Scientist: How does an antibody grip a surface where greasy strand residues sit beside charges and polar loops? The target is a DUF5640 domain-containing protein from Alphaproteobacteria, and residues are numbered sequentially along each chain.

Target: MRSWLAVSGAVLTLFALSGGGAMAEPVSSIGEVAGSWQSKSGVLTLEIRQDGTFSVTYPSATRNGVAKLIDGALVLPFSNNQGELKLGWNSGALEGSYIIDIVTGPLRIERVANKD

Starting Fv: VH: EVQLVESGGGLVQPGGSLRLSCAASGFTISEYVIHWVRQAPGKGLEWVASINPKLGRTYYADSVKGRFTISADTSKNTAYLQMNSLRAEDTAVYYCARFEYTDSDFPEDYGNYWGQGTLVTVSS VL: DIQMTQSPSSLSASVGDRVTITCRASQSIGNLLAWYQQKPGKAPKLLIYSADTLESGVPSRFSGSRSGTDFTLTISSLQPEDFATYYCQQLSGTSLTFGQGTKVEIK

The two are predicted to dock like this:
Amino acid sequence: MRSWLAVSGAVLTLFALSGGGAMAEPVSSIGEVAGSWQSKSGVLTLEIRQDGTFSVTYPSATRNGVAKLIDGALVLPFSNNQGELKLGWNSGALEGSYIIDIVTGPLRIERVANKD
Amino acid sequence: EVQLVESGGGLVQPGGSLRLSCAASGFTISEYVIHWVRQAPGKGLEWVASINPKLGRTYYADSVKGRFTISADTSKNTAYLQMNSLRAEDTAVYYCARFEYTDSDFPEDYGNYWGQGTLVTVSS
Amino acid sequence: DIQMTQSPSSLSASVGDRVTITCRASQSIGNLLAWYQQKPGKAPKLLIYSADTLESGVPSRFSGSRSGTDFTLTISSLQPEDFATYYCQQLSGTSLTFGQGTKVEIK
């Protein structure tokens, strides 16, 4: 469900993420997003480490980089410049977009539950 | 409203050149991948080229590598396909398009936009 | 390169028939497959994305499914406006591939 609710001020214009009801939920730190994440089908998986490094895996490749926080958005540029994820909080998931080579689209990933 | 409008098609002799334009409105072309897809008369859809302006990268089908060049001019919000050394088998309607792909459930945000196409005829 | 093998290349059916069109990917592409409908003289129209998700405004008689690398478009009760050519499409990495198309004709 897409929402454009009440985008206000310069702060909220920096969350130009299209696809969340709670668009005003910035990512505050790398620590709060560290862990393992996956898309609905599991086709895309993401590991973010406490030191801010990340690995993203999709059917054709695994890509790495260093996470950035830019104006409340989690930005994950690949070190080989073949892609980027841009994400923010929405209802306990990270939502936003990806652009990888010739593929672009919306993305929602959820934290992988521990077996504990 | 998102729109893509192709232009620049026409009749050209084999070995000739032609430049197609894809004018975008309703979105900023530099934030998206733009594709060219062609369809020869009575035939199926064939991908030709793509440009990813955010990453500064271009991609080509094997059938056109070395002859076609895709580019974008962000100041004009327009993508281009420069076609050189044209052959009879390049005769087709050429579409520009913007696709999005996801395994997530984003039905209202899922973008899939095509232009109406421009005809290129390569004939002696 | 990922090859998409679409079958059949054409079929004839009557109004009300169930029609099934298949695409097979040469390697895993997950759910990243779309189905298009194209009528003569028009640009392709998206029907299904993410293998099984209906595009807004598409009639519920259309459905998509996946089993491994096999993908199916089903029209549960063919209508007169469904005469068209149907294409599957995948995108992975640095290339884009369409199936060769399936022309659906009225008997």
């Amino acid at each position: 469900m897409r929402s454009w609710l009440a985008v206000s001020g310069a702060v909220l214009t920096l969350f130009a993420l299209s696809g969340g009801g709670a668009m005003a939920e910035p990512v505050s730190s790398i620590g709060e997003v560290a862990g393992s994440w996956q898309s609905k089908s599991g086709v895309l998986t993401l590991e973010i480490r406490q030191d801010g490094t990340f690995s993203v895996t999709y059917p054709s490749a695994t890509r790495n980089g260093v996470a950035k926080l830019i104006d409340g958005a989690l930005v994950l540029p690949f070190s080989n410049n073949q892609g980027e994820l841009k994400l923010g909080w929405n209802s306990g998931a990270l939502e936003g977009s990806y652009i990888i080579d010739i593929v672009t689209g919306p993305l929602r990933i959820e934290r992988v539950a521990n077996k504990d | 409203e998102v729109q893509l409008v192709e232009s620049g098609g026409g009749l050209v002799q084999p070995g000739g050149s032609l430049r197609l334009s894809c004018a975008a409105s309703g979105f900023t072309i530099s934030e998206y991948v733009i594709h060219w897809v062609r369809q020869a008369p009575g035939k199926g859809l064939e991908w030709v080229a793509s440009i990813n302006p955010k990453l500064g990268r271009t991609y080509y089908a094997d059938s056109v590598k070395g002859r076609f060049t895709i580019s974008a001019d962000t100041s004009k919000n327009t993508a281009y396909l420069q076609m050189n050394s044209l052959r009879a088998e390049d005769t087709a309607v050429y579409y520009c398009a913007r696709f999005e792909y996801t395994d997530s459930d984003f039905p209202e945000d899922y973008g899939n936009y095509w232009g109406q196409g421009t005809l290129v005829t390569v004939s002696s | 390169d990922i090859q998409m093998t679409q079958s059949p290349s054409s079929l004839s059916a009557s109004v009300g028939d169930r029609v099934t069109i298949t695409c097979r990917a040469s390697q895993s592409i997950g759910n990243l497959l779309a189905w298009y409908q194209q009528k003569p003289g028009k640009a392709p129209k998206l029907l299904i994305y993410s293998a099984d998700t209906l595009e807004s405004g598409v009639p519920s008689r259309f459905s998509g499914s996946r089993s491994g690398t096999d993908f199916t478009l089903t029209i549960s009760s063919l209508q007169p406006e469904d005469f068209a050519t149907y294409y599957c499409q995948q995108l992975s990495g640095t290339s884009l591939t369409f199936g060769q198309g399936t022309k659906v004709e009225i008997k």

Colleague: It must cover the nonpolar patches while giving polar groups partners. All structures and binding effects here come from computation, not measurement.

Scientist: How would VH p.Phe106Lys change engagement with the target?

Colleague: It strengthens predicted engagement. Phenylalanine lies against target Glu95 and Pro106 through Arg108. Lysine instead forms a salt bridge with Glu95, which apparently outweighs having positive Arg108 nearby. This becomes the running best.

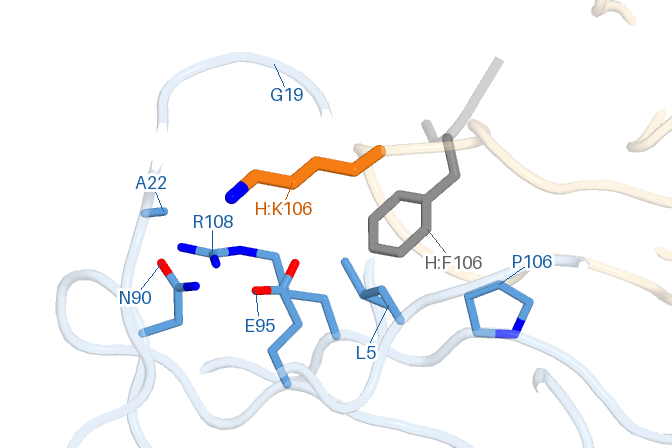
VH p.Phe106Lys near target Glu95, Pro106 and Arg108, with the old side chain gray, the new orange and the target blue. These views use one predicted model apiece and draw its polar contacts as dashes; the description keeps to bonds found in a majority of the models.

Scientist: If VH p.Glu100Pro+p.Tyr101Asp+p.Asp105Tyr were the only difference from the running best, would binding remain the same?

Colleague: No, predicted binding falls sharply, and the variant cannot be placed reliably. The original residues touch target Thr104, hydrogen-bond to Tyr98 and pair with Arg108, respectively. Proline may distort CDR-H3, and tyrosine cannot replace a salt bridge, but their effects are inseparable.

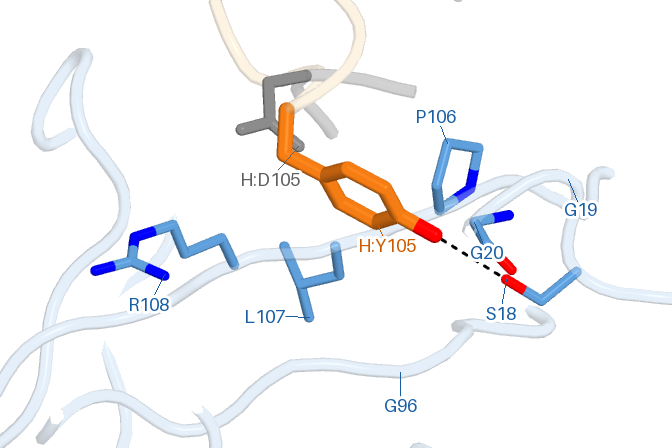
VH p.Asp105Tyr with target Pro106, Leu107 and Arg108.

Scientist: Is the variant with VH p.Asp103Glu and VL p.Ile29Leu a stronger binder than the running best?

Colleague: Yes, stronger in the prediction. Glutamate keeps aspartate's hydrogen bonds to the side chains of target Ser39 and Ser41, loses the one to Ser41's backbone, and reaches Tyr98. VL residue 29 loses its faint target contact. The longer acid plausibly helps, though it is not tested alone. Both mutations carry forward.

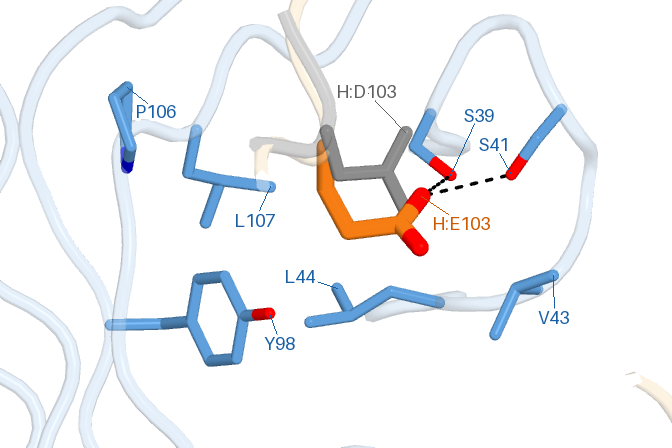
VH p.Asp103Glu with target Ser39, Ser41 and Tyr98.

Scientist: Does VH p.Thr102Tyr make this a weaker binder?

Colleague: Yes, it is predicted to be much weaker. Threonine rests against target Pro106, whereas tyrosine finds no lasting partner. The binder shifts, and VH Asp105 loses its salt bridge to target Arg108. The ring probably does not fit.

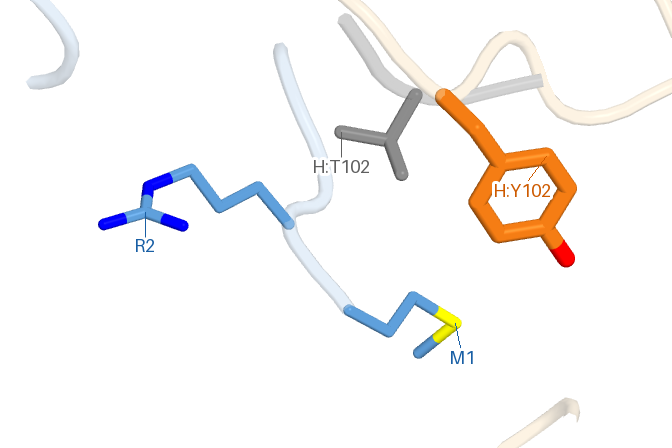
VH p.Thr102Tyr with target Met1 and Arg2, the old binder overlaid on the new pose.

Scientist: How is the thermodynamic favourability of binding affected by VH p.Leu55Phe+p.Tyr59Leu+p.Tyr101Asn?

Colleague: It is predicted to rise. Phe55 gives up leucine's backbone hydrogen bond to target Asn81 but spreads across Asn81 through Glu84 and Ile99. Leu59 keeps target Ile102 while releasing Asp101. Asn101 preserves tyrosine's backbone bonds to target Tyr98 and Thr104 and adds a hydrogen bond to Tyr58. The pose shifts too, so credit is shared. This is now the running best.

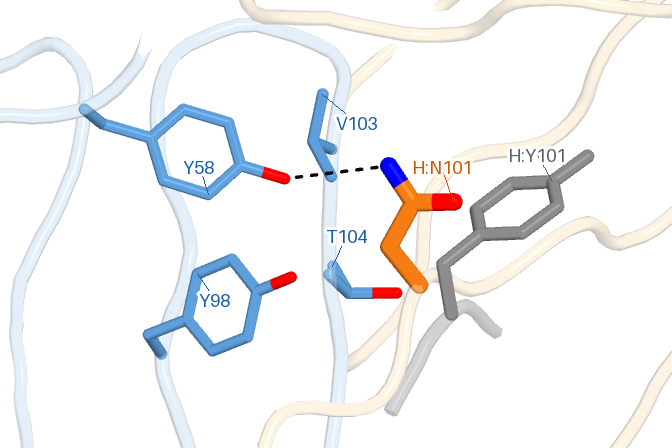
VH p.Tyr101Asn with target Tyr58, Tyr98, Val103 and Thr104.

Scientist: How would VH p.Leu59Arg+p.Thr102Asn with VL p.Gly30Ser change engagement?

Colleague: It greatly weakens modelled engagement. Arg59 keeps target Ile102 and gains a salt bridge to Asp101, but Asn102 loses threonine's contact with target Pro106, and the binder moves. VL Ser30 makes no stable contact where glycine grazes target Val43. A new ion pair does not guarantee a better interface.

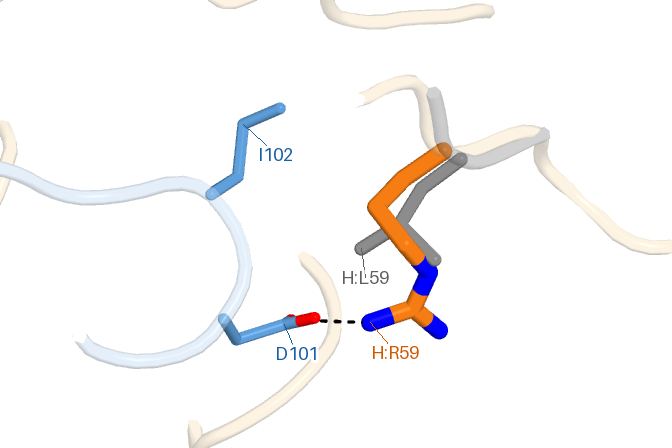
VH p.Leu59Arg with target Asp101 and Ile102, the old binder overlaid on the new pose.

Scientist: With only VH p.Phe55Leu+p.Arg57Lys+p.Asn101Phe changed, would binding remain the same?

Colleague: No, it is expected to decrease greatly. Leu55 covers less surface, abandoning target Asn81 and Glu84. Lys57 still touches target Asp101 but lacks arginine's salt bridge. Phe101 cannot make asparagine's hydrogen bond to target Tyr58. Any of these losses could contribute.

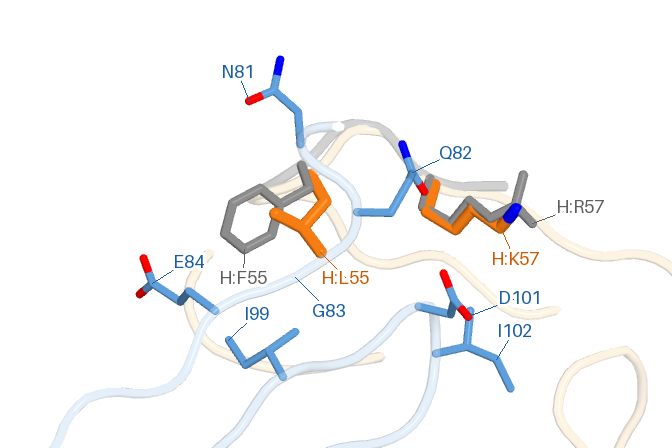
VH p.Phe55Leu+p.Arg57Lys with target Asn81 through Glu84, Ile99 and Asp101.

Scientist: Is the VH p.Asn101Phe+p.Glu103Asp+p.Lys106Phe variant stronger than the running best?

Colleague: No, it is computed to be far weaker. Phe101 loses the bonds to target Tyr58 and Thr104. Asp103 still reaches both target serines but loses glutamate's packing and its backbone pairing with Pro106 and Arg108. Phe106 trades the bridge to target Glu95 for nonpolar contact. CDR-H3 seems to loosen along its length.

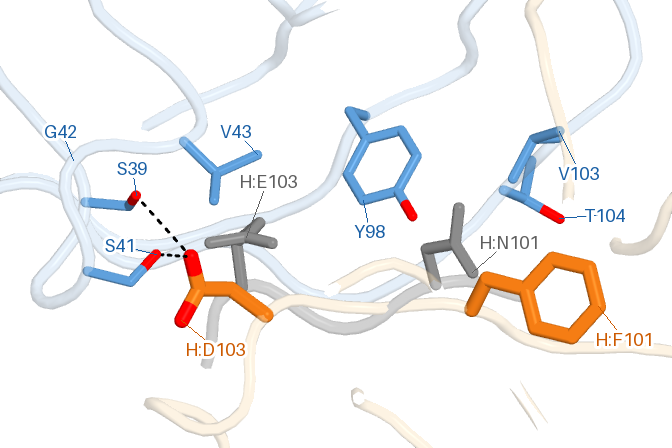
VH p.Glu103Asp+p.Asn101Phe with target Ser39, Ser41, Tyr98 and Thr104.

Scientist: Does VH p.Glu103Met with VL p.Asn31Tyr weaken the binder?

Colleague: Yes, greatly, by prediction. Methionine settles against target Leu44, Tyr58 and Tyr98, giving up glutamate's serine hydrogen bonds and backbone pairing. VL Tyr31 firms up a marginal contact with target Val43. The added packing apparently cannot replace the polar anchoring.

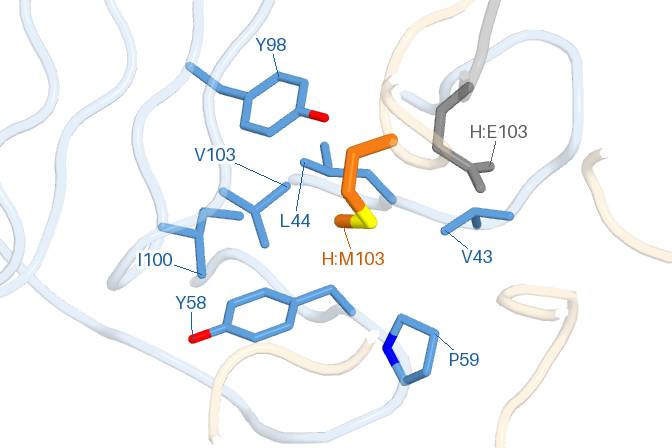
VH p.Glu103Met with target Leu44, Tyr58 and Tyr98, the old binder overlaid on the new pose.

Scientist: How does VL p.Gly93Tyr affect the favourability of binding?

Colleague: It goes down in the model. Tyrosine keeps glycine's backbone bond to target Ile102 and adds contacts around Tyr58, Tyr98 and Val103. However, VH Asn101 loses target Tyr58, and VH Lys106 loses target Glu95. The ring may crowd CDR-H3.

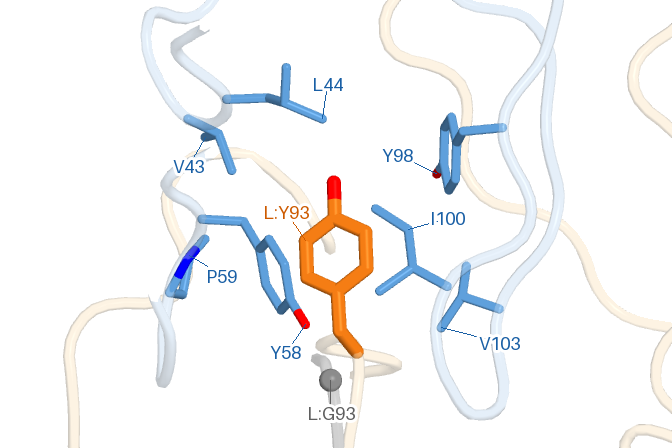
VL p.Gly93Tyr with target Tyr58, Pro59, Tyr98, Ile100 and Val103.

Scientist: How would VH p.Glu103Tyr change engagement?

Colleague: Predicted engagement drops steeply, and the binder adopts a different pose. Tyrosine lies among target Tyr58, Pro59, Tyr98, Ile100 and Val103, without glutamate's serine bonds or backbone pairing. This lone mutation supports reading the acid as an anchor.

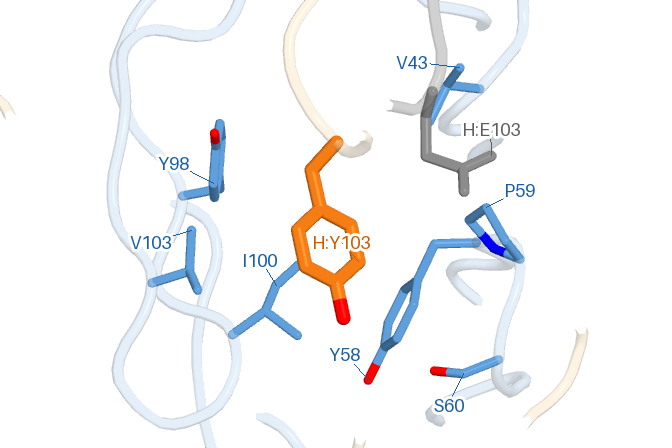
VH p.Glu103Tyr with target Tyr58, Pro59 and Tyr98, the old binder overlaid on the new pose.

Scientist: If VH p.Ser104Tyr and VL p.Ser92Leu+p.Ser95Gln were the only differences, would binding hold steady?

Colleague: No, predicted binding decreases. VH Tyr104 extends beyond serine's contact with target Pro106 and hydrogen-bonds to Glu95. VL Leu92 swaps a backbone bond to target Ser60 for contact with Tyr58 and Pro59, while VL residue 95 remains peripheral. VH Glu100 and Asn101 lose hydrogen bonds to target Thr104 and Tyr58, respectively, perhaps outweighing the gains.

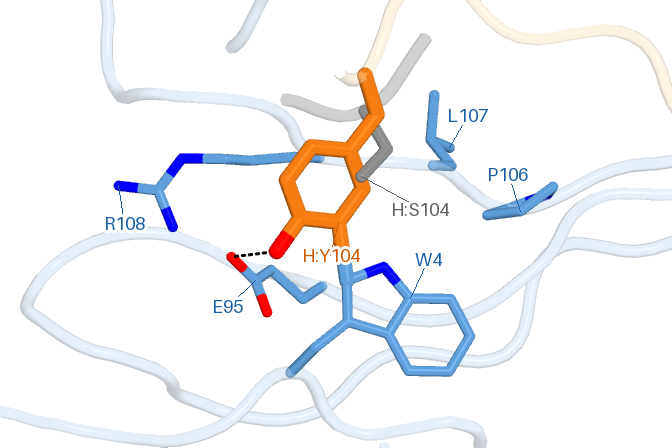
VH p.Ser104Tyr with target Glu95, Pro106, Leu107 and Arg108.

Scientist: Is the VH p.Phe55Glu+p.Leu59Phe+p.Ser104Thr variant a stronger binder?

Colleague: No, it is modelled as weaker. Phe59 and Thr104 each touch more target surface than their predecessors, but Glu55 retains only target Asn81 from the ring's broad footprint. An acid probably suits this patch poorly, given target Glu84. VH Arg57 also loses its bridge to target Asp101.

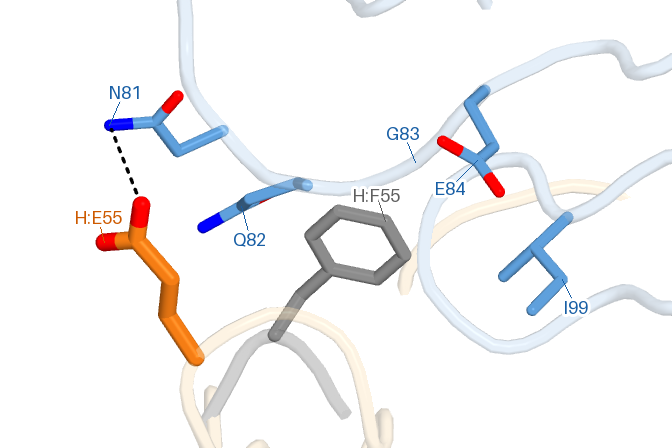
VH p.Phe55Glu with target Asn81 through Glu84 and Ile99.

Scientist: Does VH p.Ser50Ile make the binder weaker?

Colleague: Yes, far weaker in the prediction, with no dependable placement. Serine touches target Ile102, which VH Val33, His35 and Leu59 also surround. A bulkier, branched side chain may overfill that pocket, though there is no reliable structure to confirm it.

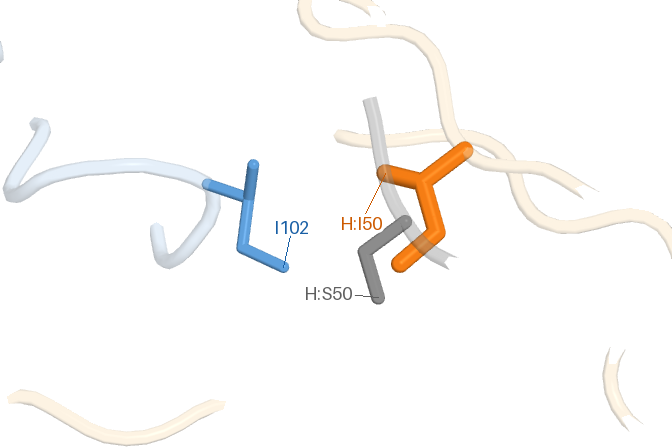
VH p.Ser50Ile with target Ile102.

Scientist: How is the favourability of binding affected by VH p.Thr102Asn with VL p.Thr94Trp+p.Ser95Arg?

Colleague: It is predicted to plunge, and the binding geometry is uncertain. Beforehand, VH Thr102 touches target Pro106, VL Thr94 touches target Asp101, and VL Ser95 skims target Ile102. Added bulk may obstruct that target loop, but the contacts cannot identify a cause.

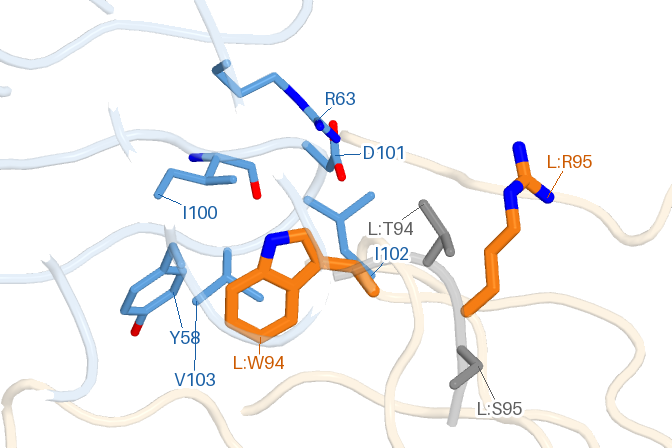
VL p.Thr94Trp+p.Ser95Arg with target Asp101, Ile102 and Val103.

Scientist: Which design is best overall?

Colleague: The one with VH p.Leu55Phe+p.Tyr59Leu+p.Tyr101Asn+p.Asp103Glu+p.Phe106Lys and VL p.Ile29Leu. It is predicted to bind far better than the start, with a confidently modelled interface.

Final Fv: VH: EVQLVESGGGLVQPGGSLRLSCAASGFTISEYVIHWVRQAPGKGLEWVASINPKFGRTLYADSVKGRFTISADTSKNTAYLQMNSLRAEDTAVYYCARFENTESDKPEDYGNYWGQGTLVTVSS VL: DIQMTQSPSSLSASVGDRVTITCRASQSLGNLLAWYQQKPGKAPKLLIYSADTLESGVPSRFSGSRSGTDFTLTISSLQPEDFATYYCQQLSGTSLTFGQGTKVEIK

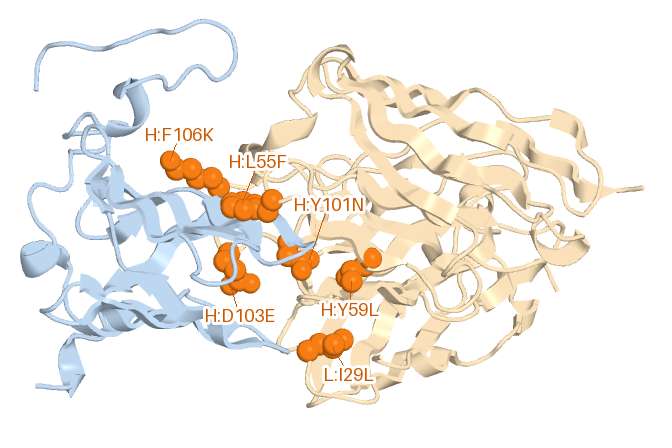
The final complex, with the target pale blue, the binder pale orange and side chains differing from the start as orange spheres.

Scientist: So what does this target want from a binder?

Colleague: The predictions favour a snug pocket around target Ile102, with small VH Ser50, and a CDR-H3 that pairs its backbone with the target strand from Thr104 to Arg108. Along that loop they favour compact VH Thr102 against target Pro106, VH Glu103 bonding to target Ser39 and Ser41, and VH Lys106 opposite target Glu95.

The best design also pairs VH Lys54, Arg57 and Asp105 with target Glu84, Asp101 and Arg108, respectively. VH Phe55 covers the patch by target Ile99, and VH Asn101 bonds to target Tyr58, though neither mutation is tested alone.

The predictions argue against added bulk at VH 50, VH 102 or VL 93, and against trading the acid at VH 103 for hydrophobic packing. Extra contact seems to help little when it displaces the hydrogen bonds holding CDR-H3 in place.